Interviewer: The target is the sulfurtransferase complex subunit TusB, from Gammaproteobacteria.

Target sequence: MDNATLHLVQQSASASSALRDCLASCQPADPIVLMHDAVYAALYKPADNEFYALRPDLEERGLLDRIDKAIHVIDYPDLVALSDRYRHNLSWF

Starting nanobody, numbered sequentially along the chain: QVQLQESGGGLVQAGGSLRLSCAASGSTSSILIMGWYRQAPGKEREFVAGIDSEGSTSYADSVKGRFTISRDNDTVYLQMNSLKPEDTAVYYCAALGTLSGSSGYTKTYWGQGTQVTVSS

The predicted pose of the binder on its target:
């Protein structure tokens, strides 16, 4: 069980302040998962945190071949495993 | 807290069909993904199918074309066709959801499991 916080970001930077607020609040060791329209941030890794992006969301938006290579592509079972690994999970809308 | 209630398991002949249901209840403001996992005796639990709040789906290779996941609000369904003895397992529902009245606190919830047995 890891004591860092897993952050789940679901909105693009153009649609809400969710990603900005997450980045302002997170610690360097906190992993960040990009979901839905937030996966557009995977084109330009926005911080030094470990970043994950959901494959279904990337594929739906045609982004899979264009993301930053440091970003981990994951599917739903990987997200559930991350959720179990980290003691605290926070979602940003 | 969120509770997950599975139903629809049972005994079926190979080639038959079953439909599993999982209803989420309790103090959640949103459920981001729901899915099904299964565990056969002596094996590790494995992913079967998942669906998100926008309707995007993902399936394990072993069930593609035979199983269909669908969702109606906070209830998820798994239609299992062309069942094989290898599909025999306890099937667990899982949901990743955000708690009501929290500032986005999120957790994965698991059901108690439902037995599916496929006889030859």
């Amino acid at each position: 069980m890891d004591n860092a916080t897993l952050h789940l970001v679901q909105q693009s930077a153009s649609a809400s302040s969710a990603l900005r607020d997450c980045l302002a609040s997170c610690q360097p060791a906190d992993p960040i998962v990009l979901m839905h329209d937030a996966v557009y941030a995977a084109l330009y890794k926005p911080a030094d945190n470990e970043f994950y992006a959901l494959r279904p969301d990337l594929e739906e938006r045609g982004l899979l071949d264009r993301i930053d290579k440091a970003i981990h592509v994951i599917d739903y079972p990987d997200l559930v495993a991350l959720s179990d690994r980290y003691r605290h999970n926070l979602s940003w809308f | 807290q969120v509770q997950l209630q599975e139903s629809g398991g049972g005994l079926v002949q190979a080639g038959g069909s079953l439909r599993l249901s999982c209803a989420a209840s309790g103090s959640t403001s949103s459920i981001l993904i729901m899915g099904w996992y299964r565990q056969a005796p002596g094996k590790e639990r494995e992913f079967v199918a998942g669906i998100d709040s926008e309707g995007s789906t993902s399936y394990a290779d072993s069930v593609k074309g035979r199983f269909t996941i669908s969702r109606d609000n906070d209830t998820v369904y798994l239609q299992m066709n062309s069942l094989k003895p290898e599909d025999t397992a306890v099937y667990y529902c899982a949901a990743l959801g955000t708690l009501s009245g929290s500032s986005g606190y999120t957790k994965t919830y698991w059901g108690q499991g439902t037995q599916v047995t496929v006889s030859s």

Designer: Every structure and binding change here is a computational prediction rather than an experimental observation.

Interviewer: What does Y to H at position 105, in the binder's CDR3, do?

Designer: Predicted binding is essentially unchanged. Y105 only grazes the target's N89 and L90, while H105 packs against L90. This strand seems to accept either ring, and the starting design remains the reference.

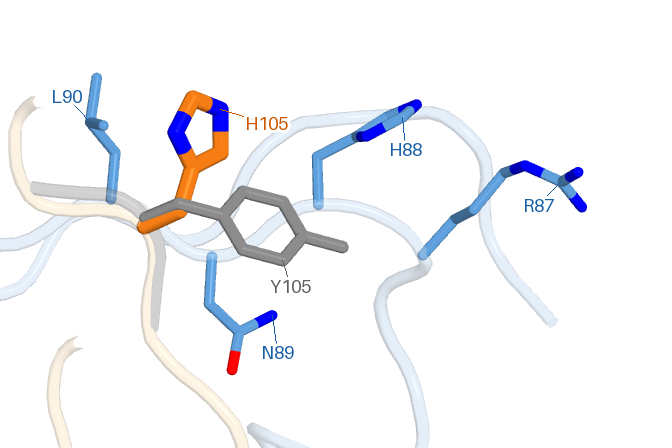
Y to H at position 105 near target R87, H88, N89 and L90, with the old side chain gray, the new one orange and target residues blue. Here and below, any dashes link polar atoms that lie close in one sampled model; the text follows the consensus of the predictions, so the two can differ.

Interviewer: And S to T at position 53 with E to G at position 54, in CDR2?

Designer: The pair is predicted to weaken binding greatly. Either residue at 53 just brushes target H36. E54, though near the target's acidic D57 and E60, packs on H36 and forms a salt bridge with R61, whereas G54 holds no lasting contact. Binder D52 also loses target Y76, and binder L32 loses M35. The missing salt bridge is a plausible cause, but the changes aren't separated.

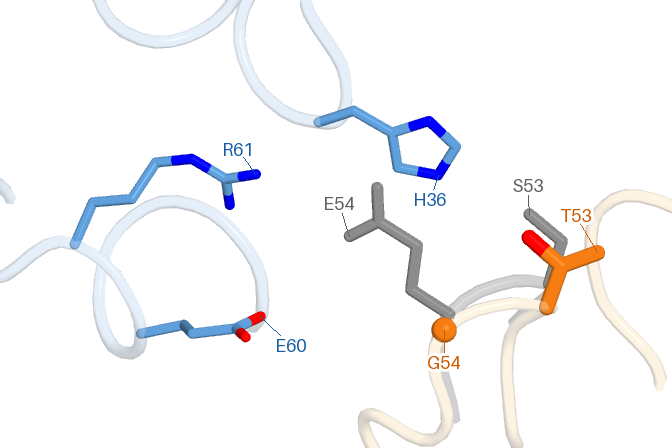
S to T at position 53 and E to G at position 54, with target H36, E60 and R61.

Interviewer: What about T to I at position 108, in CDR3?

Designer: That is predicted to weaken binding. T108 hydrogen-bonds to S83 on a target helix. I108 packs against V80 and S83 instead, and binder L32 slips off target M35. Apparently this branched side chain adds too little packing to repay those losses.

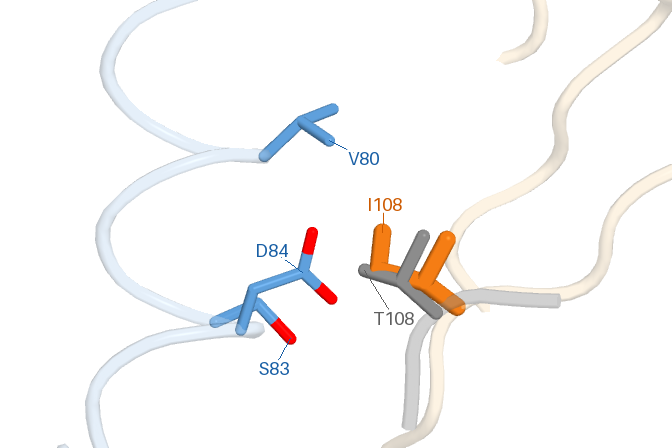
T to I at position 108, with target V80, S83 and D84.

Interviewer: Suppose S to T at position 53 comes with G to R at position 97, in CDR3.

Designer: Binding is predicted to weaken sharply. Position 53 still hardly reaches target H36, and neither G97 nor R97 makes a stable contact. Binder T98, T106 and T108 gain contacts, but L32 loses target Q10, and the backbone hydrogen bonds from binder G104 to target S91 and binder T106 to target N89 disappear. Arginine may distort the loop, though its effect isn't isolated.

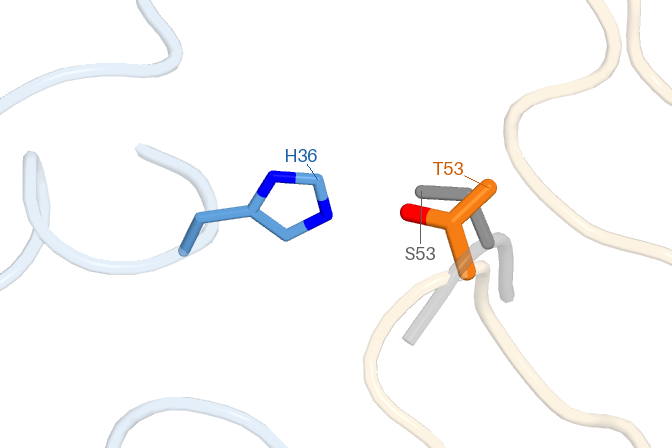
S to T at position 53, with target H36.

Interviewer: How does L to S at position 32, in CDR1, fare?

Designer: It is predicted to strengthen binding, and becomes the reference. L32 packs on target Q10 and M35, while S32 hydrogen-bonds to Q10. Binder D52 loses its hold on target Y76, but E54 gains a hydrogen bond to target H36, L96 packs on target L8, and S103 bonds to the backbone of target F93. A small hydroxyl likely suits the glutamine's amide and lets neighboring loops settle.

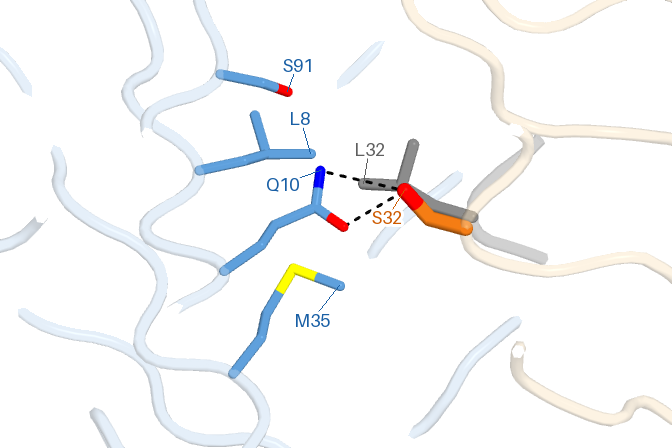
L to S at position 32, with target L8, Q10, M35 and S91.

Interviewer: What follows from I to L at position 33, in CDR1, plus G to A at position 104, in CDR3?

Designer: Predicted binding weakens drastically, and the binder can't be placed reliably. In the reference, I33 packs on target Y76 and G104 pairs its backbone with target S91. Leucine branches differently and alanine restricts the backbone, so either could spoil a close fit.

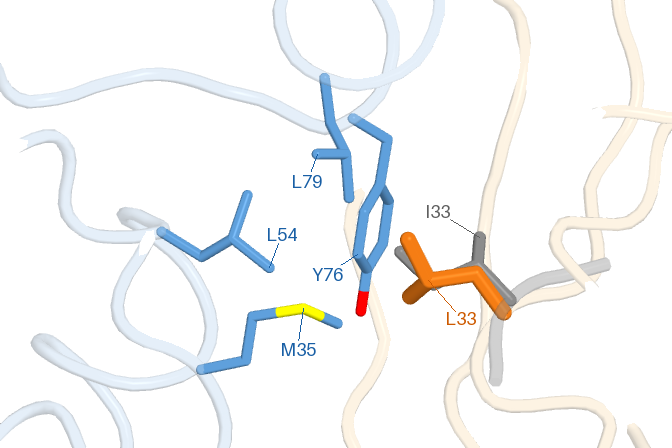
I to L at position 33, with target M35, L54, Y76 and L79.

Interviewer: And S to G at position 30, in CDR1, with Y to L at position 105?

Designer: This variant is predicted to bind much more weakly. S30's faint contact with target F93 goes, L105 packs on target L90 just as Y105 does, and binder L96 loses target L8. These modest differences don't explain so large a drop.

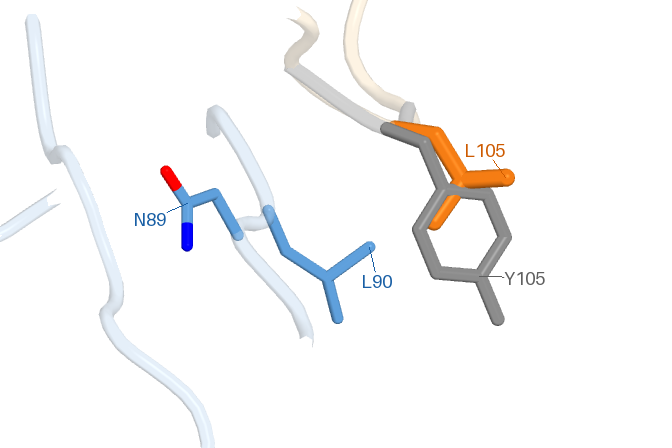
Y to L at position 105, with target N89 and L90.

Interviewer: Take T to Y at position 98 and S to W at position 103, both in CDR3.

Designer: They are predicted to weaken binding severely, leaving no dependable pose. T98 hydrogen-bonds to target S91 and packs on F93, while S103 rests against target W92 and bonds to the F93 backbone. These small residues lie close to the target's end, where one or both large rings may not fit.

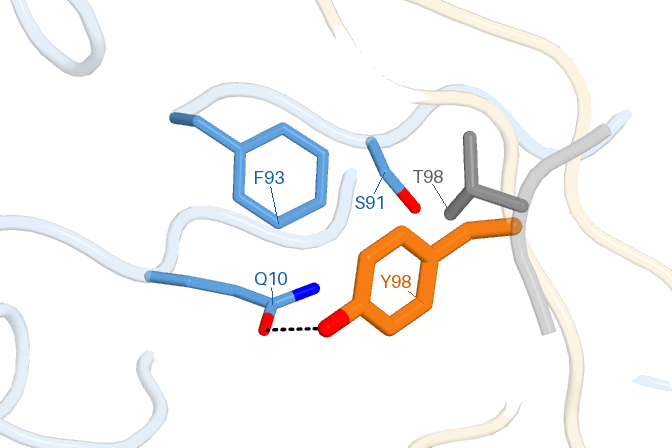
T to Y at position 98, with target Q10, S91 and F93.

Interviewer: What about S to G at position 56, in CDR2?

Designer: That alone is predicted to weaken binding greatly, and the complex becomes uncertain. S56 hydrogen-bonds to target E60 and has a backbone hydrogen bond with target Y76. Glycine removes the hydroxyl and adds flexibility, which may loosen the loop against both helices.

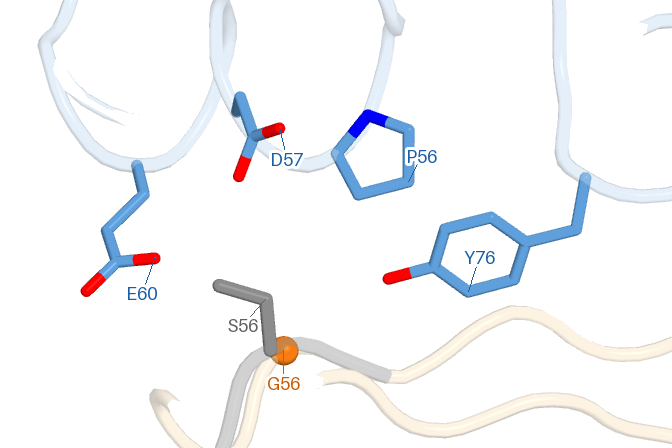
S to G at position 56, with target P56, D57, E60 and Y76.

Interviewer: And S to G at position 30 together with E to S at position 54?

Designer: The prediction is far weaker binding. Neither new residue keeps a steady contact, so E54's salt bridge to target R61 and its hydrogen bond and packing with H36 all go. Binder T106 gains a bond to the target's S91 backbone, while L96 loses target L8. Serine is probably too short to replace glutamate, but G30 appears in another much weaker variant and may contribute.

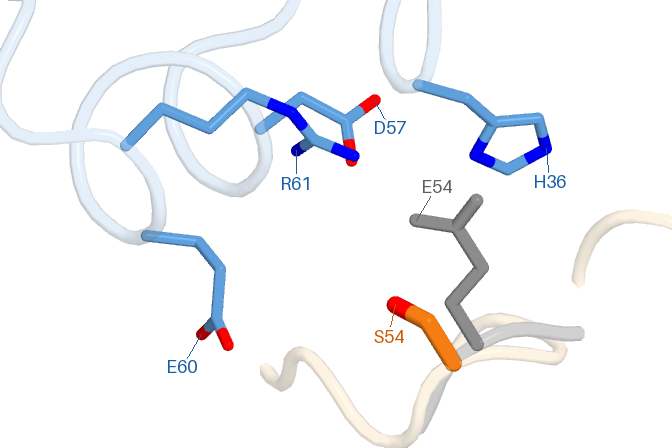
E to S at position 54, with target H36, D57, E60 and R61.

Interviewer: What happens with S to G at position 32?

Designer: Binding is predicted to weaken substantially. S32's hydrogen bond to target Q10 is lost and glycine replaces it with nothing, although binder Y37 gains packing on target V80. So smallness alone seems insufficient, and serine's hydroxyl or its more restrained backbone probably matters.

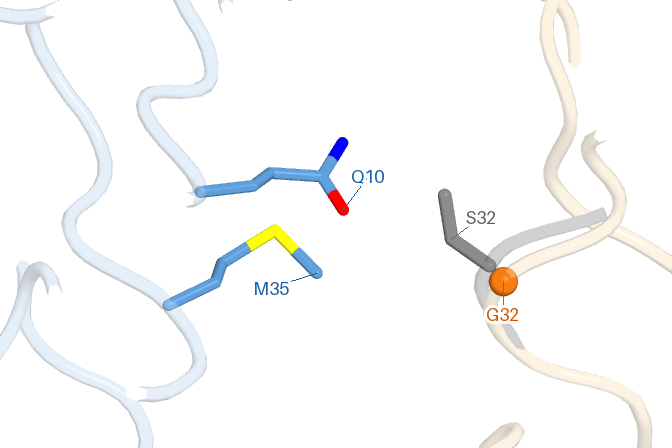
S to G at position 32, with target Q10 and M35.

Interviewer: How about L to R at position 96 and G to L at position 104, in CDR3?

Designer: Together they are predicted to weaken binding heavily, with no trustworthy placement. L96 sits against the target's hydrophobic L8 and L79, an unlikely home for a charge. Leucine at 104 could crowd the backbone pairing with target S91. Either may be responsible.

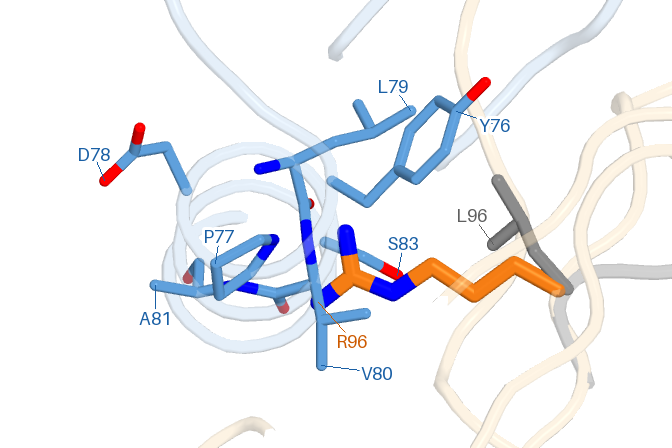
L to R at position 96, laid onto the reference pose, with target Y76, P77, L79, V80 and S83.

Interviewer: What of I to F at position 51 with T to P at position 57, in CDR2?

Designer: Much weaker binding is predicted, and the binder shifts. I51 skims target Y76, T57 skims P56 and Y76, and neither replacement keeps a contact. Binder D52 and S53 now engage Y76, and Y37 reaches target V80, but binder F47 loses Y76 and S32 loses target Q10. A bulky ring or a rigid proline may reshape CDR2.

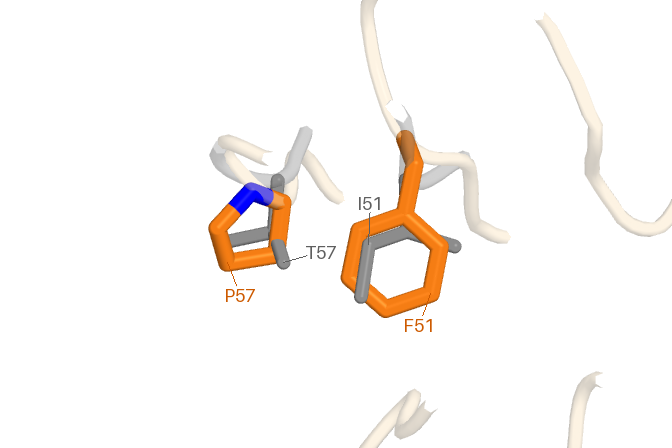
I to F at position 51 and T to P at position 57, with the old binder laid onto the new pose and no target residue near enough to draw.

Interviewer: And D to S at position 52, also in CDR2?

Designer: This change is predicted to strengthen binding, and the reference now carries S32 and S52. D52 packs on target H36 but puts a negative charge near target D57. S52 only lightly touches H36 and Y76, and binder L96 loses target L8. Relief of charge repulsion probably outweighs the lost packing.

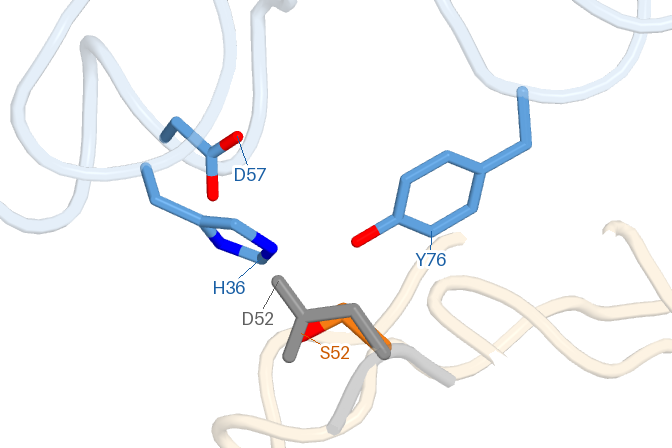
D to S at position 52, with target H36, D57 and Y76.

Interviewer: What does S to I at position 32 do?

Designer: It is predicted to weaken binding. In this reference S32 only grazes target Q10, M35 and H36, whereas I32 packs on Q10 and M35. Binder S56 regains its bond to target E60, but I33 loses target M35, T98 its bond to target S91, and T108 its packing on target V80. Like leucine, isoleucine may take up room at its neighbors' expense.

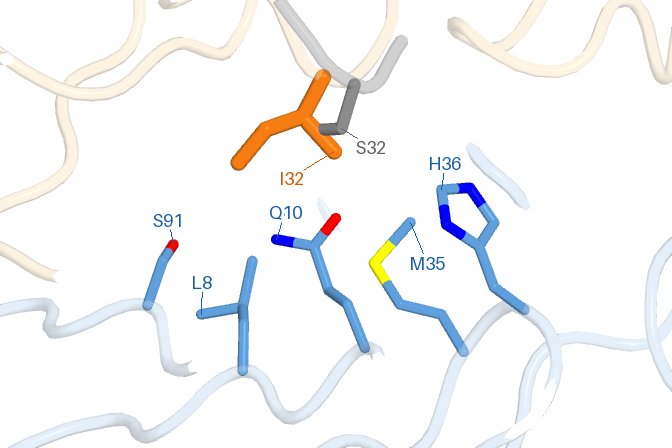
S to I at position 32, with target L8, Q10, M35, H36 and S91.

Interviewer: And I to V at position 33 with T to P at position 98?

Designer: Predicted binding weakens dramatically, and no reliable pose emerges. I33 packs on target M35 and Y76, which a shorter valine may struggle to span. T98 bonds to target S91 and packs on F93, and proline would remove its hydroxyl and constrain CDR3. Their shares can't be told apart.

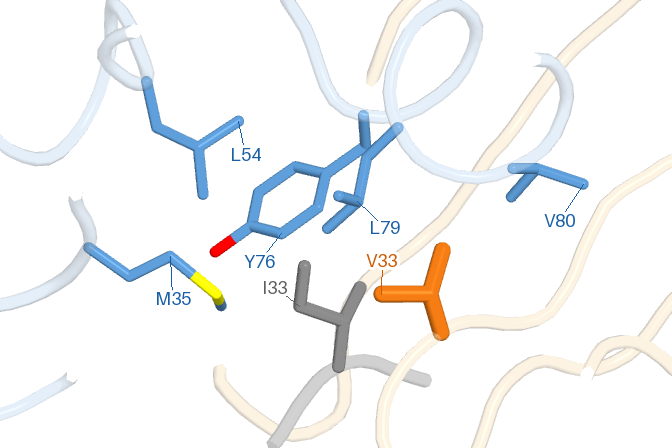
I to V at position 33, with target M35, L54, Y76 and L79.

Interviewer: Consider T to G at position 106 and K to R at position 107, in CDR3.

Designer: These are predicted to weaken binding by a wide margin. G106 keeps the backbone bond to target N89 but lacks threonine's packing on L8 and N89 and its hydrogen bond to S91. Either residue at 107 scarcely meets target S83. Binder S56, S100 and Y105 gain contacts, while I33, T98 and T108 lose some. I suspect the missing threonine side chain, though it isn't isolated.

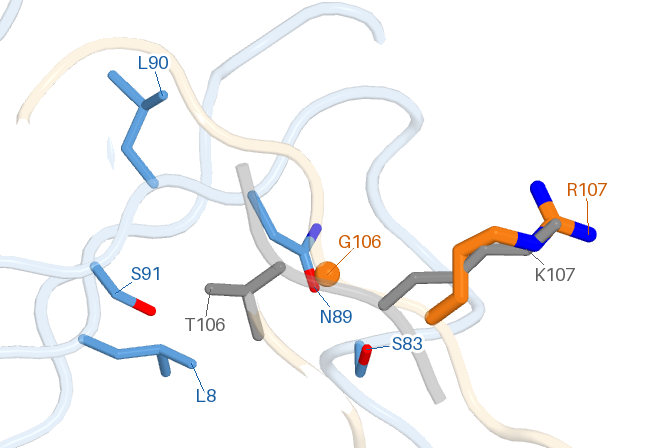
T to G at position 106 and K to R at position 107, with target L8, S83, N89, L90 and S91.

Interviewer: What about T to S at position 98 with T to Y at position 108?

Designer: The pair is predicted to strengthen binding and becomes the reference. S98 still packs on target F93 but drops the hydrogen bond to S91. Y108 gives up threonine's bond to target S83 and packs across L79, V80 and S83. Binder L96 moves from target L79 to L8, while S103 gains packing on target W92 and T106 on target L90. A broad ring may cover this helix better than isoleucine does, but neither change can take the credit alone.

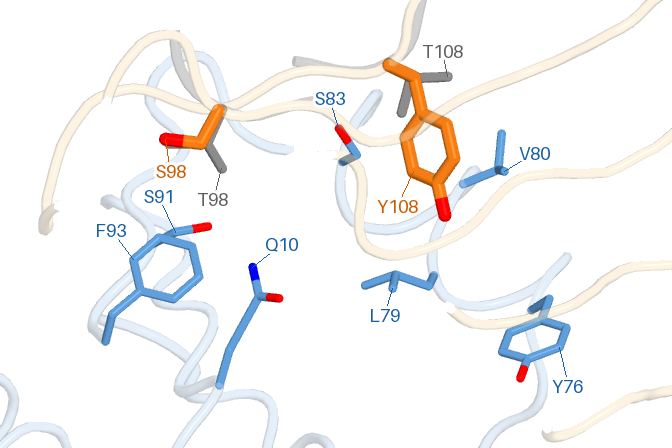
T to S at position 98 and T to Y at position 108, with target Q10, L79, V80, S83, S91 and F93.

Interviewer: Which design comes out best overall?

Designer: That one, carrying S32, S52, S98 and Y108. It is predicted to bind far more strongly than the start, with a confidently modelled interface.

Final sequence: QVQLQESGGGLVQAGGSLRLSCAASGSTSSISIMGWYRQAPGKEREFVAGISSEGSTSYADSVKGRFTISRDNDTVYLQMNSLKPEDTAVYYCAALGSLSGSSGYTKYYWGQGTQVTVSS

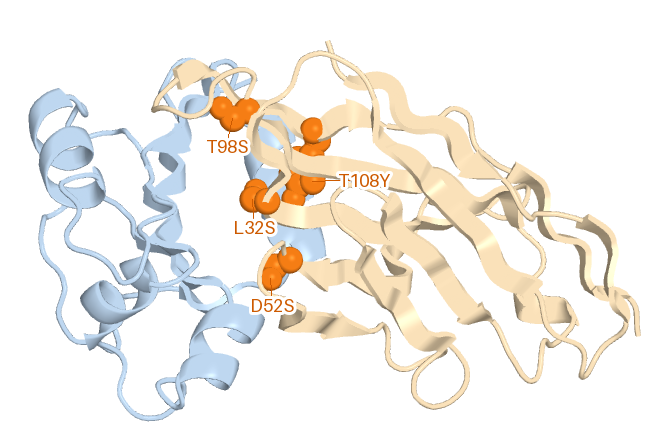
The final complex, with the target pale blue, the binder pale orange and side chains that differ from the start as orange spheres.

Interviewer: So what does this target want from a binder?

Designer: The predictions favor a CDR3 that pairs its backbone with target N89 and S91, through binder T106 and G104. Small residues at binder positions 98 and 103 lie against target W92 and F93, and binder L96 meets target L8.

They also favor hydrophobic cover for the target's helix from Y76 to S83, supplied by binder I33, Y37, F47, Y108 and W110. Elsewhere they prefer polar side chains: a small S32 facing target Q10, a neutral S52 near target D57, a long acidic E54 reaching target H36 and R61, and S56 and S58 around target D75 and Y76.

They disfavor glycine at binder position 32 or 56, bulky aliphatic residues at 32, aspartate at 52 and isoleucine at 108. With less certainty, because the evidence comes from paired changes, they argue against shortening E54 or T106, altering I33, enlarging G104, adding arginine at 96 or 97, putting large rings at 51, 98 or 103, and placing proline at 57 or 98.